Engineer: The target is a TF-B3 domain-containing protein from Saliceae. Its site mixes hydrophobic side chains with both positive and negative charges, so how does a nanobody cover the former while accommodating the latter?

The target sequence is MEAVNKVLSNSDTANKRLEFPVRSLQAFPMPDGQNSMEFVAFDRLQKPWKFKVSIRNEGRYPKPWLNGEWDDYVHEKGLKKGDKVIFTMDDQENGDRIYYIRAERKLFGKQKAVSFGAVKKFSQVE

The starting nanobody is QVQLQESGGGLVQAGGSLRLSCAASGNRFDIDVIGWYRQAPGKEREFVAAITRSGIKRYADSVKGRFTISRDNAKNTVYLQMNSLKPEDTAVYYCASTSRRYWGQGTQVTVSS

Folding the sequences together gives this model.
């Protein structure tokens, strides 16, 4: 089941957060009285990534965004403006929700899952 | 601060088994997910397995069906049971915190043919 599907803006890759549509907030249930929640998503290699969804109430409508390890994900996968990020979810019988993340890049006018290069990390694998 | 300590590595013949342990301490949030990674000589470090505090498990395709990850939340210890070991499983095995900001020192696993 799809949670977020977004074509990345320049800001999404540069500003260490992903903005996404308010309608997608239903995928990220907030604890009572809180404007944020944290979750783990697994990539196509089953590698875990921890994200935080927050709601800013500025002006007339809420502005949801996602950070946590978002910047790390962008750099490791080499994401750029125009790439698409997709979060999906799978609800378990016990009420747990499992999240997944992948990215797609247009090649020859089609969206395809592609291998993104790893970004070198100073304390981790190159 | 997060501290991670691997143990249980060693030398084993192909087809054999080893059980690795990762003792974790620190902020509950930073150890909510513990992952195992490995690095063979001349290769990049690769994902092996991960487990969440609630017991959700994930495995790399190369180890699925042979390795089992488990967790004792009372001890904050994560285990990797490695069965049907192959020479290509030879590597230094590391455990890592949720964000991979913190790593253990590594434990050598050597599988002889």
């Amino acid at each position: 089941m799809e949670a977020v599907n977004k074509v990345l803006s320049n800001s999404d890759t540069a500003n260490k957060r992903l903005e996404f549509p308010v309608r997608s907030l239903q995928a990220f249930p907030m604890p009572d009285g809180q404007n944020s929640m944290e979750f783990v998503a697994f990539d196509r290699l089953q590698k875990p990534w921890k994200f935080k969804v927050s709601i800013r109430n500025e002006g007339r409508y809420p502005k949801p965004w996602l950070n946590g390890e978002w910047d790390d994900y962008v750099h490791e996968k080499g994401l750029k403006k125009g790439d698409k990020v997709i979060f999906t979810m799978d609800d378990q019988e016990n009420g747990d929700r499992i999240y997944y993340i992948r990215a797609e890049r247009k090649l020859f006018g089609k969206q395809k899952a592609v291998s993104f290069g790893a970004v070198k990390k100073f304390s981790q694998v190159e | 601060q997060v501290q991670l300590q691997e143990s249980g590595g060693g030398l084993v013949q192909a087809g054999g088994s080893l059980r690795l342990s990762c003792a974790a301490s620190g902020n509950r949030f930073d150890i909510d997910v513990i992952g195992w990674y490995r690095q063979a000589p001349g290769k990049e470090r690769e994902f092996v397995a991960a487990i969440t505090r609630s017991g959700i498990k994930r495995y790399a395709d190369s180890v699925k069906g042979r390795f089992t990850i488990s967790r004792d939340n009372a001890k904050n210890t994560v285990y990797l049971q490695m069965n049907s070991l192959k020479p290509e499983d030879t590597a230094v095995y590391y455990c890592a915190s949720t964000s991979r900001r913190y790593w253990g020192q590594g434990t050598q696993v050597t599988v002889s043919s």

Analyst: We can compare variants, numbering each chain sequentially rather than by an antibody scheme. All structures and binding outcomes here are computed, and none is measured.

Engineer: What does D32A do in the binder's CDR1?

Analyst: It is predicted to destabilize the complex. D32 forms a salt bridge with target K50, which alanine cannot make. That loss is a plausible cause, though the variant has no reliable pose to inspect.

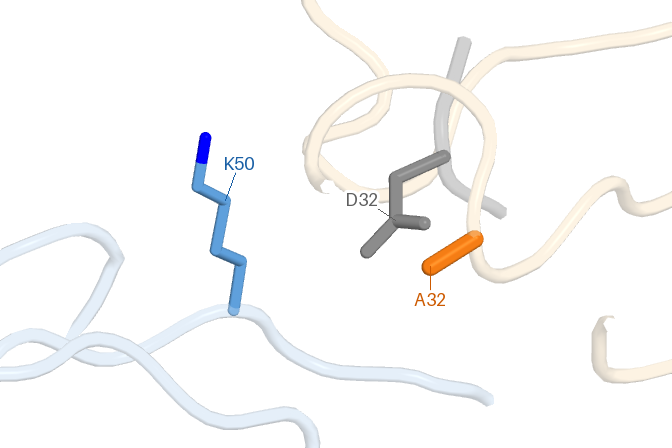
D32A is shown near target K50, with the old side chain gray, the new one orange and target residues blue. Here and below, any dashes link polar atoms that lie close in one sampled model; the discussion ignores those that don't recur across predictions.

Engineer: And F29Y/A50G/I56L, across CDR1 and CDR2?

Analyst: Predicted affinity decreases. Originally, F29 lies against target E38 and K50, A50 against target P48, and I56 against target F42 and I98. The new pose is uncertain, and no single swap can be blamed.

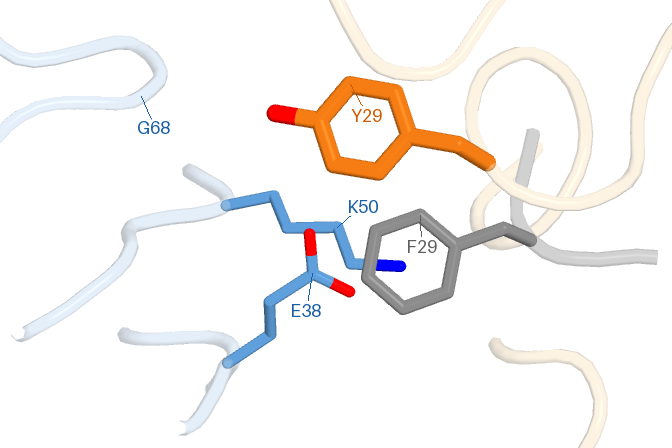
F29Y is shown with target E38, K50 and G68.

Engineer: What about T52L in CDR2?

Analyst: It is expected to enhance affinity greatly. Threonine only grazes target F42, whereas leucine packs against both V40 and F42, so its longer, nonpolar side chain probably covers this hydrophobic patch better. CDR3 contacts shift too, with binder R101 gaining a salt bridge to target D72. This becomes the current lead.

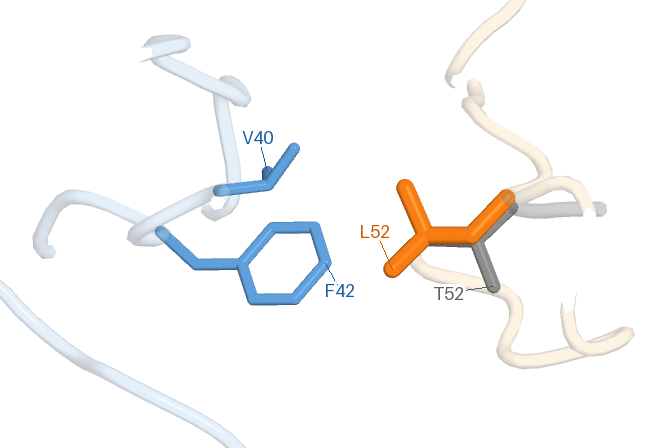
T52L is shown with target V40 and F42.

Engineer: How does R28P in CDR1 compare with that lead?

Analyst: It is predicted to destabilize the complex. Neither residue touches the target consistently, so direct contacts don't explain it. Proline may constrain the loop, since nearby binder D32 stops packing against target K50.

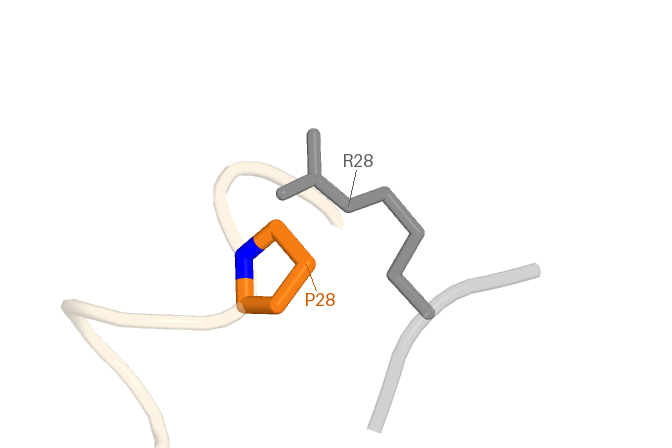
R28P is shown with the old binder overlaid on the new pose and no target residue close enough to draw.

Engineer: And F29N, next door?

Analyst: Predicted affinity is essentially unchanged. In the current lead, F29 no longer has a stable target contact. N29 makes a backbone hydrogen bond to target K50, but other contacts are traded without net benefit, and the swap isn't kept.

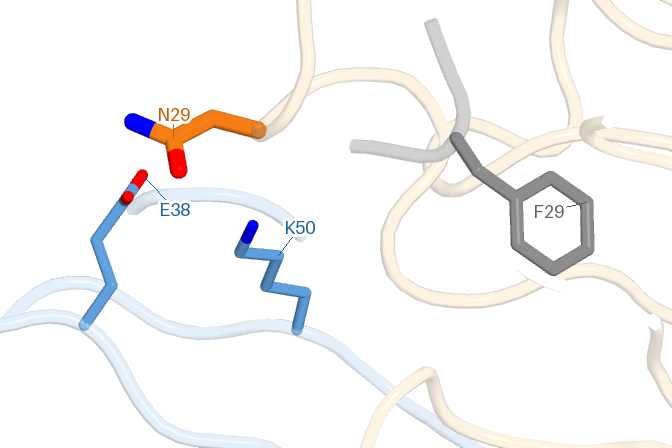
F29N is shown near target E38 and K50, with the old binder overlaid on the new pose.

Engineer: What happens with V33L/L52N/R101A, one swap in each CDR?

Analyst: Predicted affinity decreases sharply. In the lead, V33 contacts target V40 and P48, L52 covers target V40 and F42, and R101 pairs with target D72. Polar asparagine may suit that hydrophobic patch poorly, but the swaps aren't separated and no dependable pose emerges.

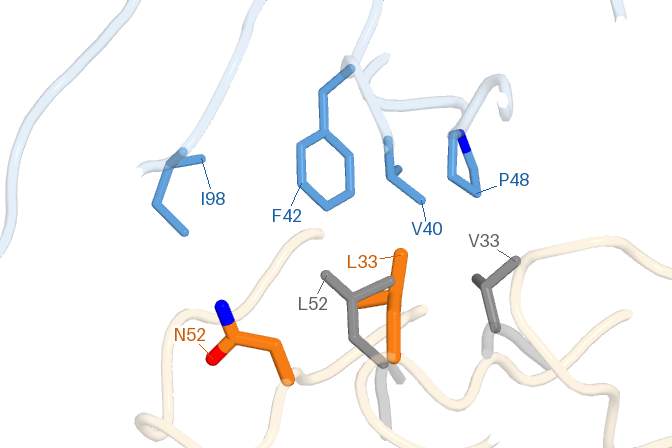
V33L and L52N are shown with target V40, F42, P48 and I98.

Engineer: And F29N/T98S/R101K, in CDR1 and CDR3?

Analyst: The combination is predicted to stabilize the complex. N29 now hydrogen-bonds to target E38 and K50, in addition to its backbone bond. T98 rested on target P48, while S98 just brushes target K50, and K101 gives up the salt bridge to target D72. F29N alone was neutral, so its benefit may depend on the accompanying swaps. All three enter the current lead.

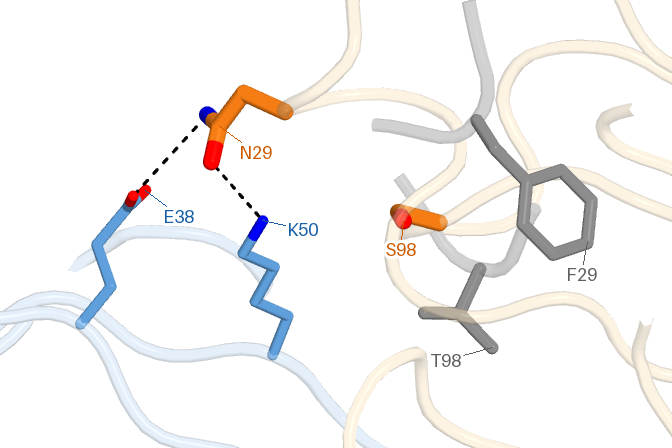
F29N and T98S are shown near target E38 and K50, with the old binder overlaid on the new pose.

Engineer: How does V33T/L52M/R100Y fare?

Analyst: It is expected to reduce affinity substantially. T33 still touches target P48, but M52 keeps only F42 of leucine's two target partners. In CDR3, R100 had a salt bridge to target E69, a hydrogen bond to the P48 backbone, and packing against K47 and W49. Binder Y100 retains just W49. The salt bridge from binder D32 to target K50 also goes, so several losses may contribute.

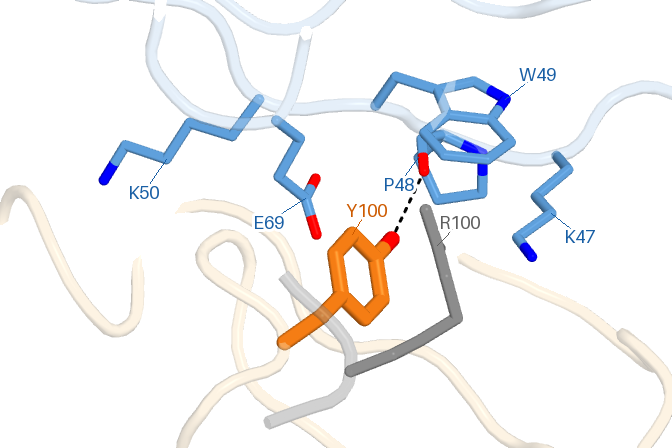
R100Y is shown with target K47, P48, W49, K50 and E69.

Engineer: What if N29F restores the original residue?

Analyst: Predicted affinity decreases steeply. Phenylalanine keeps the backbone bond to target K50 but cannot make asparagine's side-chain hydrogen bonds to E38 and K50. This isolates N29 as valuable in the current lead, although it made little difference alongside binder T98 and R101.

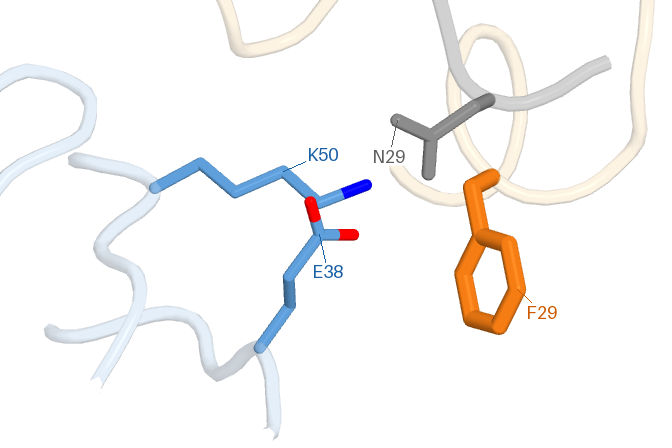
N29F is shown with target E38 and K50.

Engineer: And S98I in CDR3?

Analyst: It is predicted to destabilize the complex severely. Where serine hardly touched the target, isoleucine presses against P48, W49 and K50. However, binder N29 loses both side-chain hydrogen bonds, and framework Y37 loses contact with target K47. The added bulk seems to displace more useful interactions.

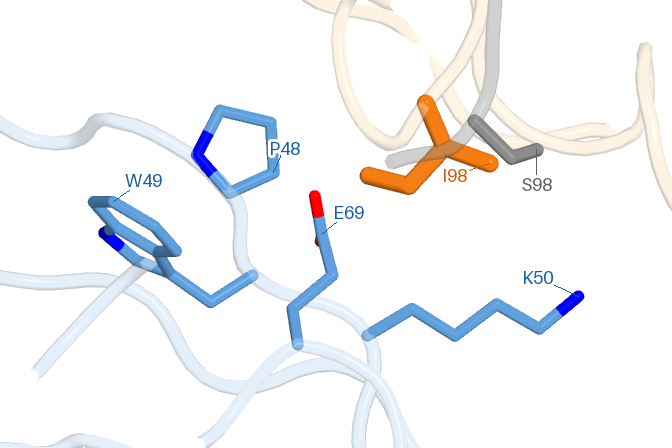
S98I is shown with target P48, W49, K50 and E69.

Engineer: What does L52V do?

Analyst: Expected affinity is greatly reduced. Valine loses target V40 and scarcely reaches F42, much like the original threonine. Both are short and branch near the backbone, which suggests that this position needs reach as well as hydrophobicity.

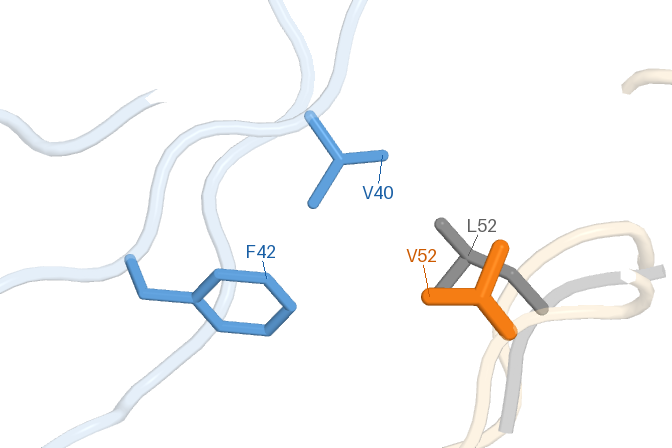
L52V is shown with target V40 and F42.

Engineer: And R58N, also in CDR2?

Analyst: Predicted affinity decreases markedly. Arginine lies along target F42, Q46 and I98 and hydrogen-bonds to Q46 and Y100. Asparagine keeps F42 and Q46 but loses I98 and Y100, probably because it is too short. Binder L52 also comes away from target F42.

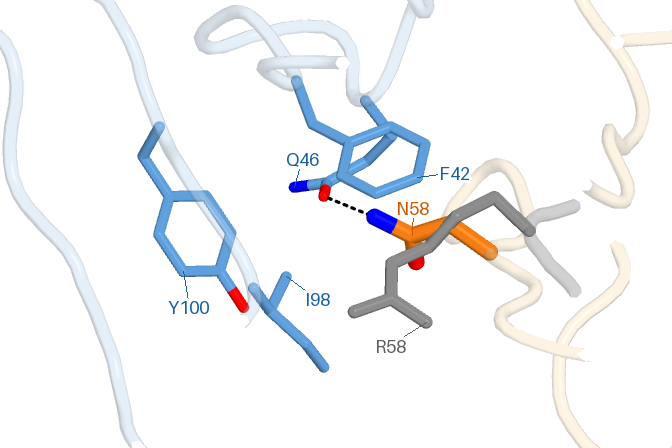
R58N is shown with target F42, Q46, I98 and Y100.

Engineer: What about S99N in CDR3?

Analyst: Predicted affinity stays about level. Both small polar residues sit against target E69, and the lead keeps serine.

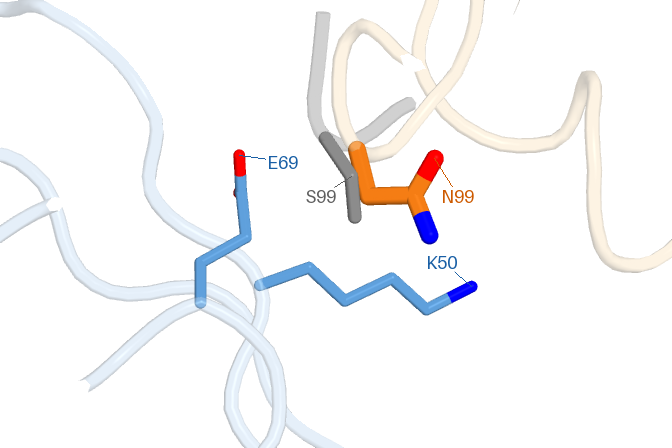
S99N is shown with target K50 and E69.

Engineer: And I56F/S98T/R100Q, across CDR2 and CDR3?

Analyst: This variant is expected to reduce affinity greatly. F56 keeps isoleucine's contacts with target F42 and I98. Neutral Q100 hydrogen-bonds to target K47 but loses arginine's contacts, including the E69 salt bridge. T98 leans on target K50, and binder N29 loses its side-chain bonds, echoing S98I. Either CDR3 swap could matter, but neither is isolated.

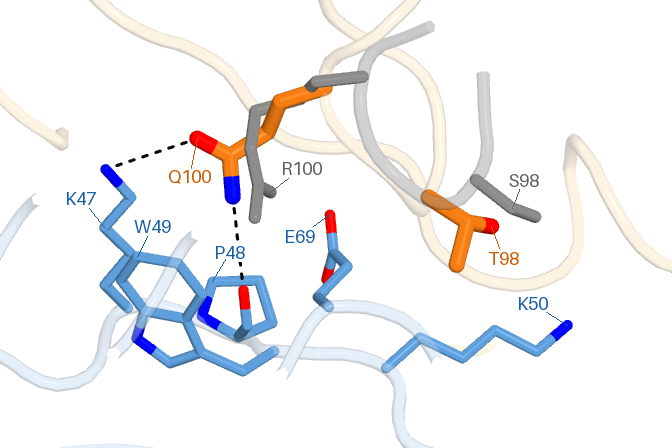
R100Q and S98T are shown with target K47, P48, W49, K50 and E69.

Engineer: How does R100K compare?

Analyst: It is predicted to stabilize the complex. Lysine keeps the salt bridge to target E69 and the hydrogen bond to the P48 backbone, trading packing on W49 for packing on E69. It still touches target K47, but without arginine's close approach of like charges, which may ease repulsion. It joins the current lead.

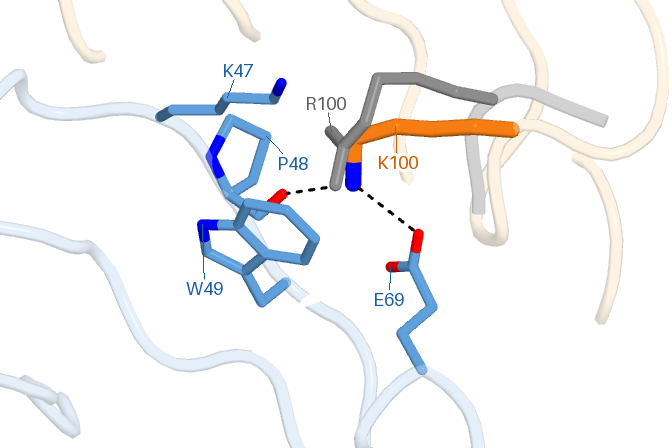
R100K is shown with target K47, P48, W49 and E69.

Engineer: And A50P in CDR2?

Analyst: Predicted affinity decreases. Proline keeps alanine's contact with target P48 and adds F42, but binder Y37 loses target K47. The rigid ring may disturb how the neighboring framework sits.

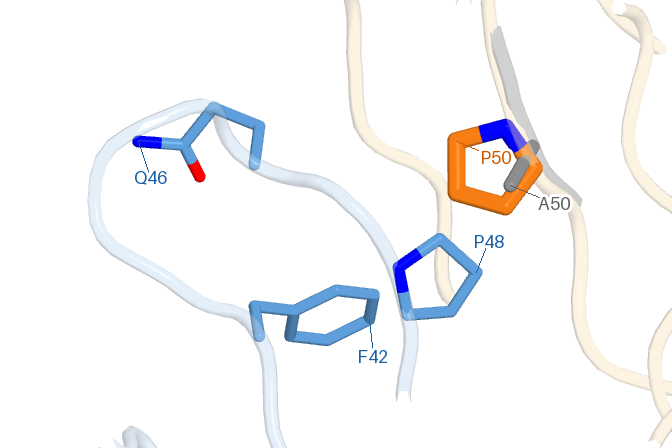
A50P is shown with target F42, Q46 and P48.

Engineer: Which design comes out best overall?

Analyst: The one carrying F29N/T52L/T98S/R100K/R101K, with a confidently modelled interface and far higher predicted affinity than the start.

Its sequence is QVQLQESGGGLVQAGGSLRLSCAASGNRNDIDVIGWYRQAPGKEREFVAAILRSGIKRYADSVKGRFTISRDNAKNTVYLQMNSLKPEDTAVYYCASSSKKYWGQGTQVTVSS

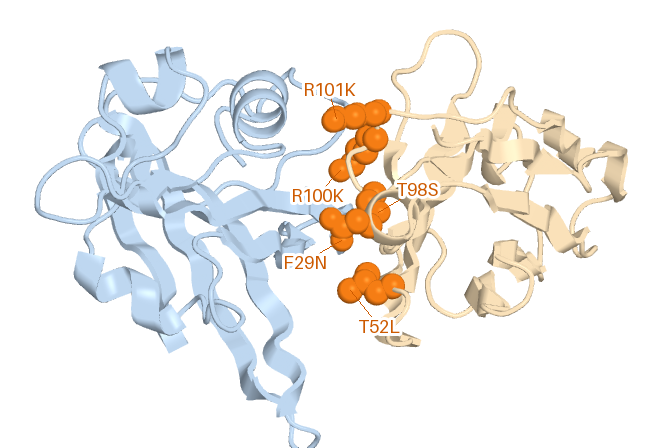
The final complex has the target pale blue, the binder pale orange and the side chains that differ from the start as orange spheres.

Engineer: So what does this target want from a binder?

Analyst: The predictions favor leucine at binder position 52 to reach target F42, beside I56, and a long arginine at 58 to bond with target Q46 and Y100. Binder V33, Y37, F47 and A50 cover the target stretch from Q46 to P48. Among the charges, they favor binder N29 and D32 facing target E38 and K50, and lysine at binder 100 to pair with target E69 beside the positive K47. Serine at binder 98 appears to leave room for those bonds, while 99 accepts serine or asparagine.

They disfavor short side chains at binder 52 and 58, bulk at 98, proline at 28 or 50, and loss of the acid at 32. Losing the positive charge at 100 also looks risky, though it occurs only alongside other swaps.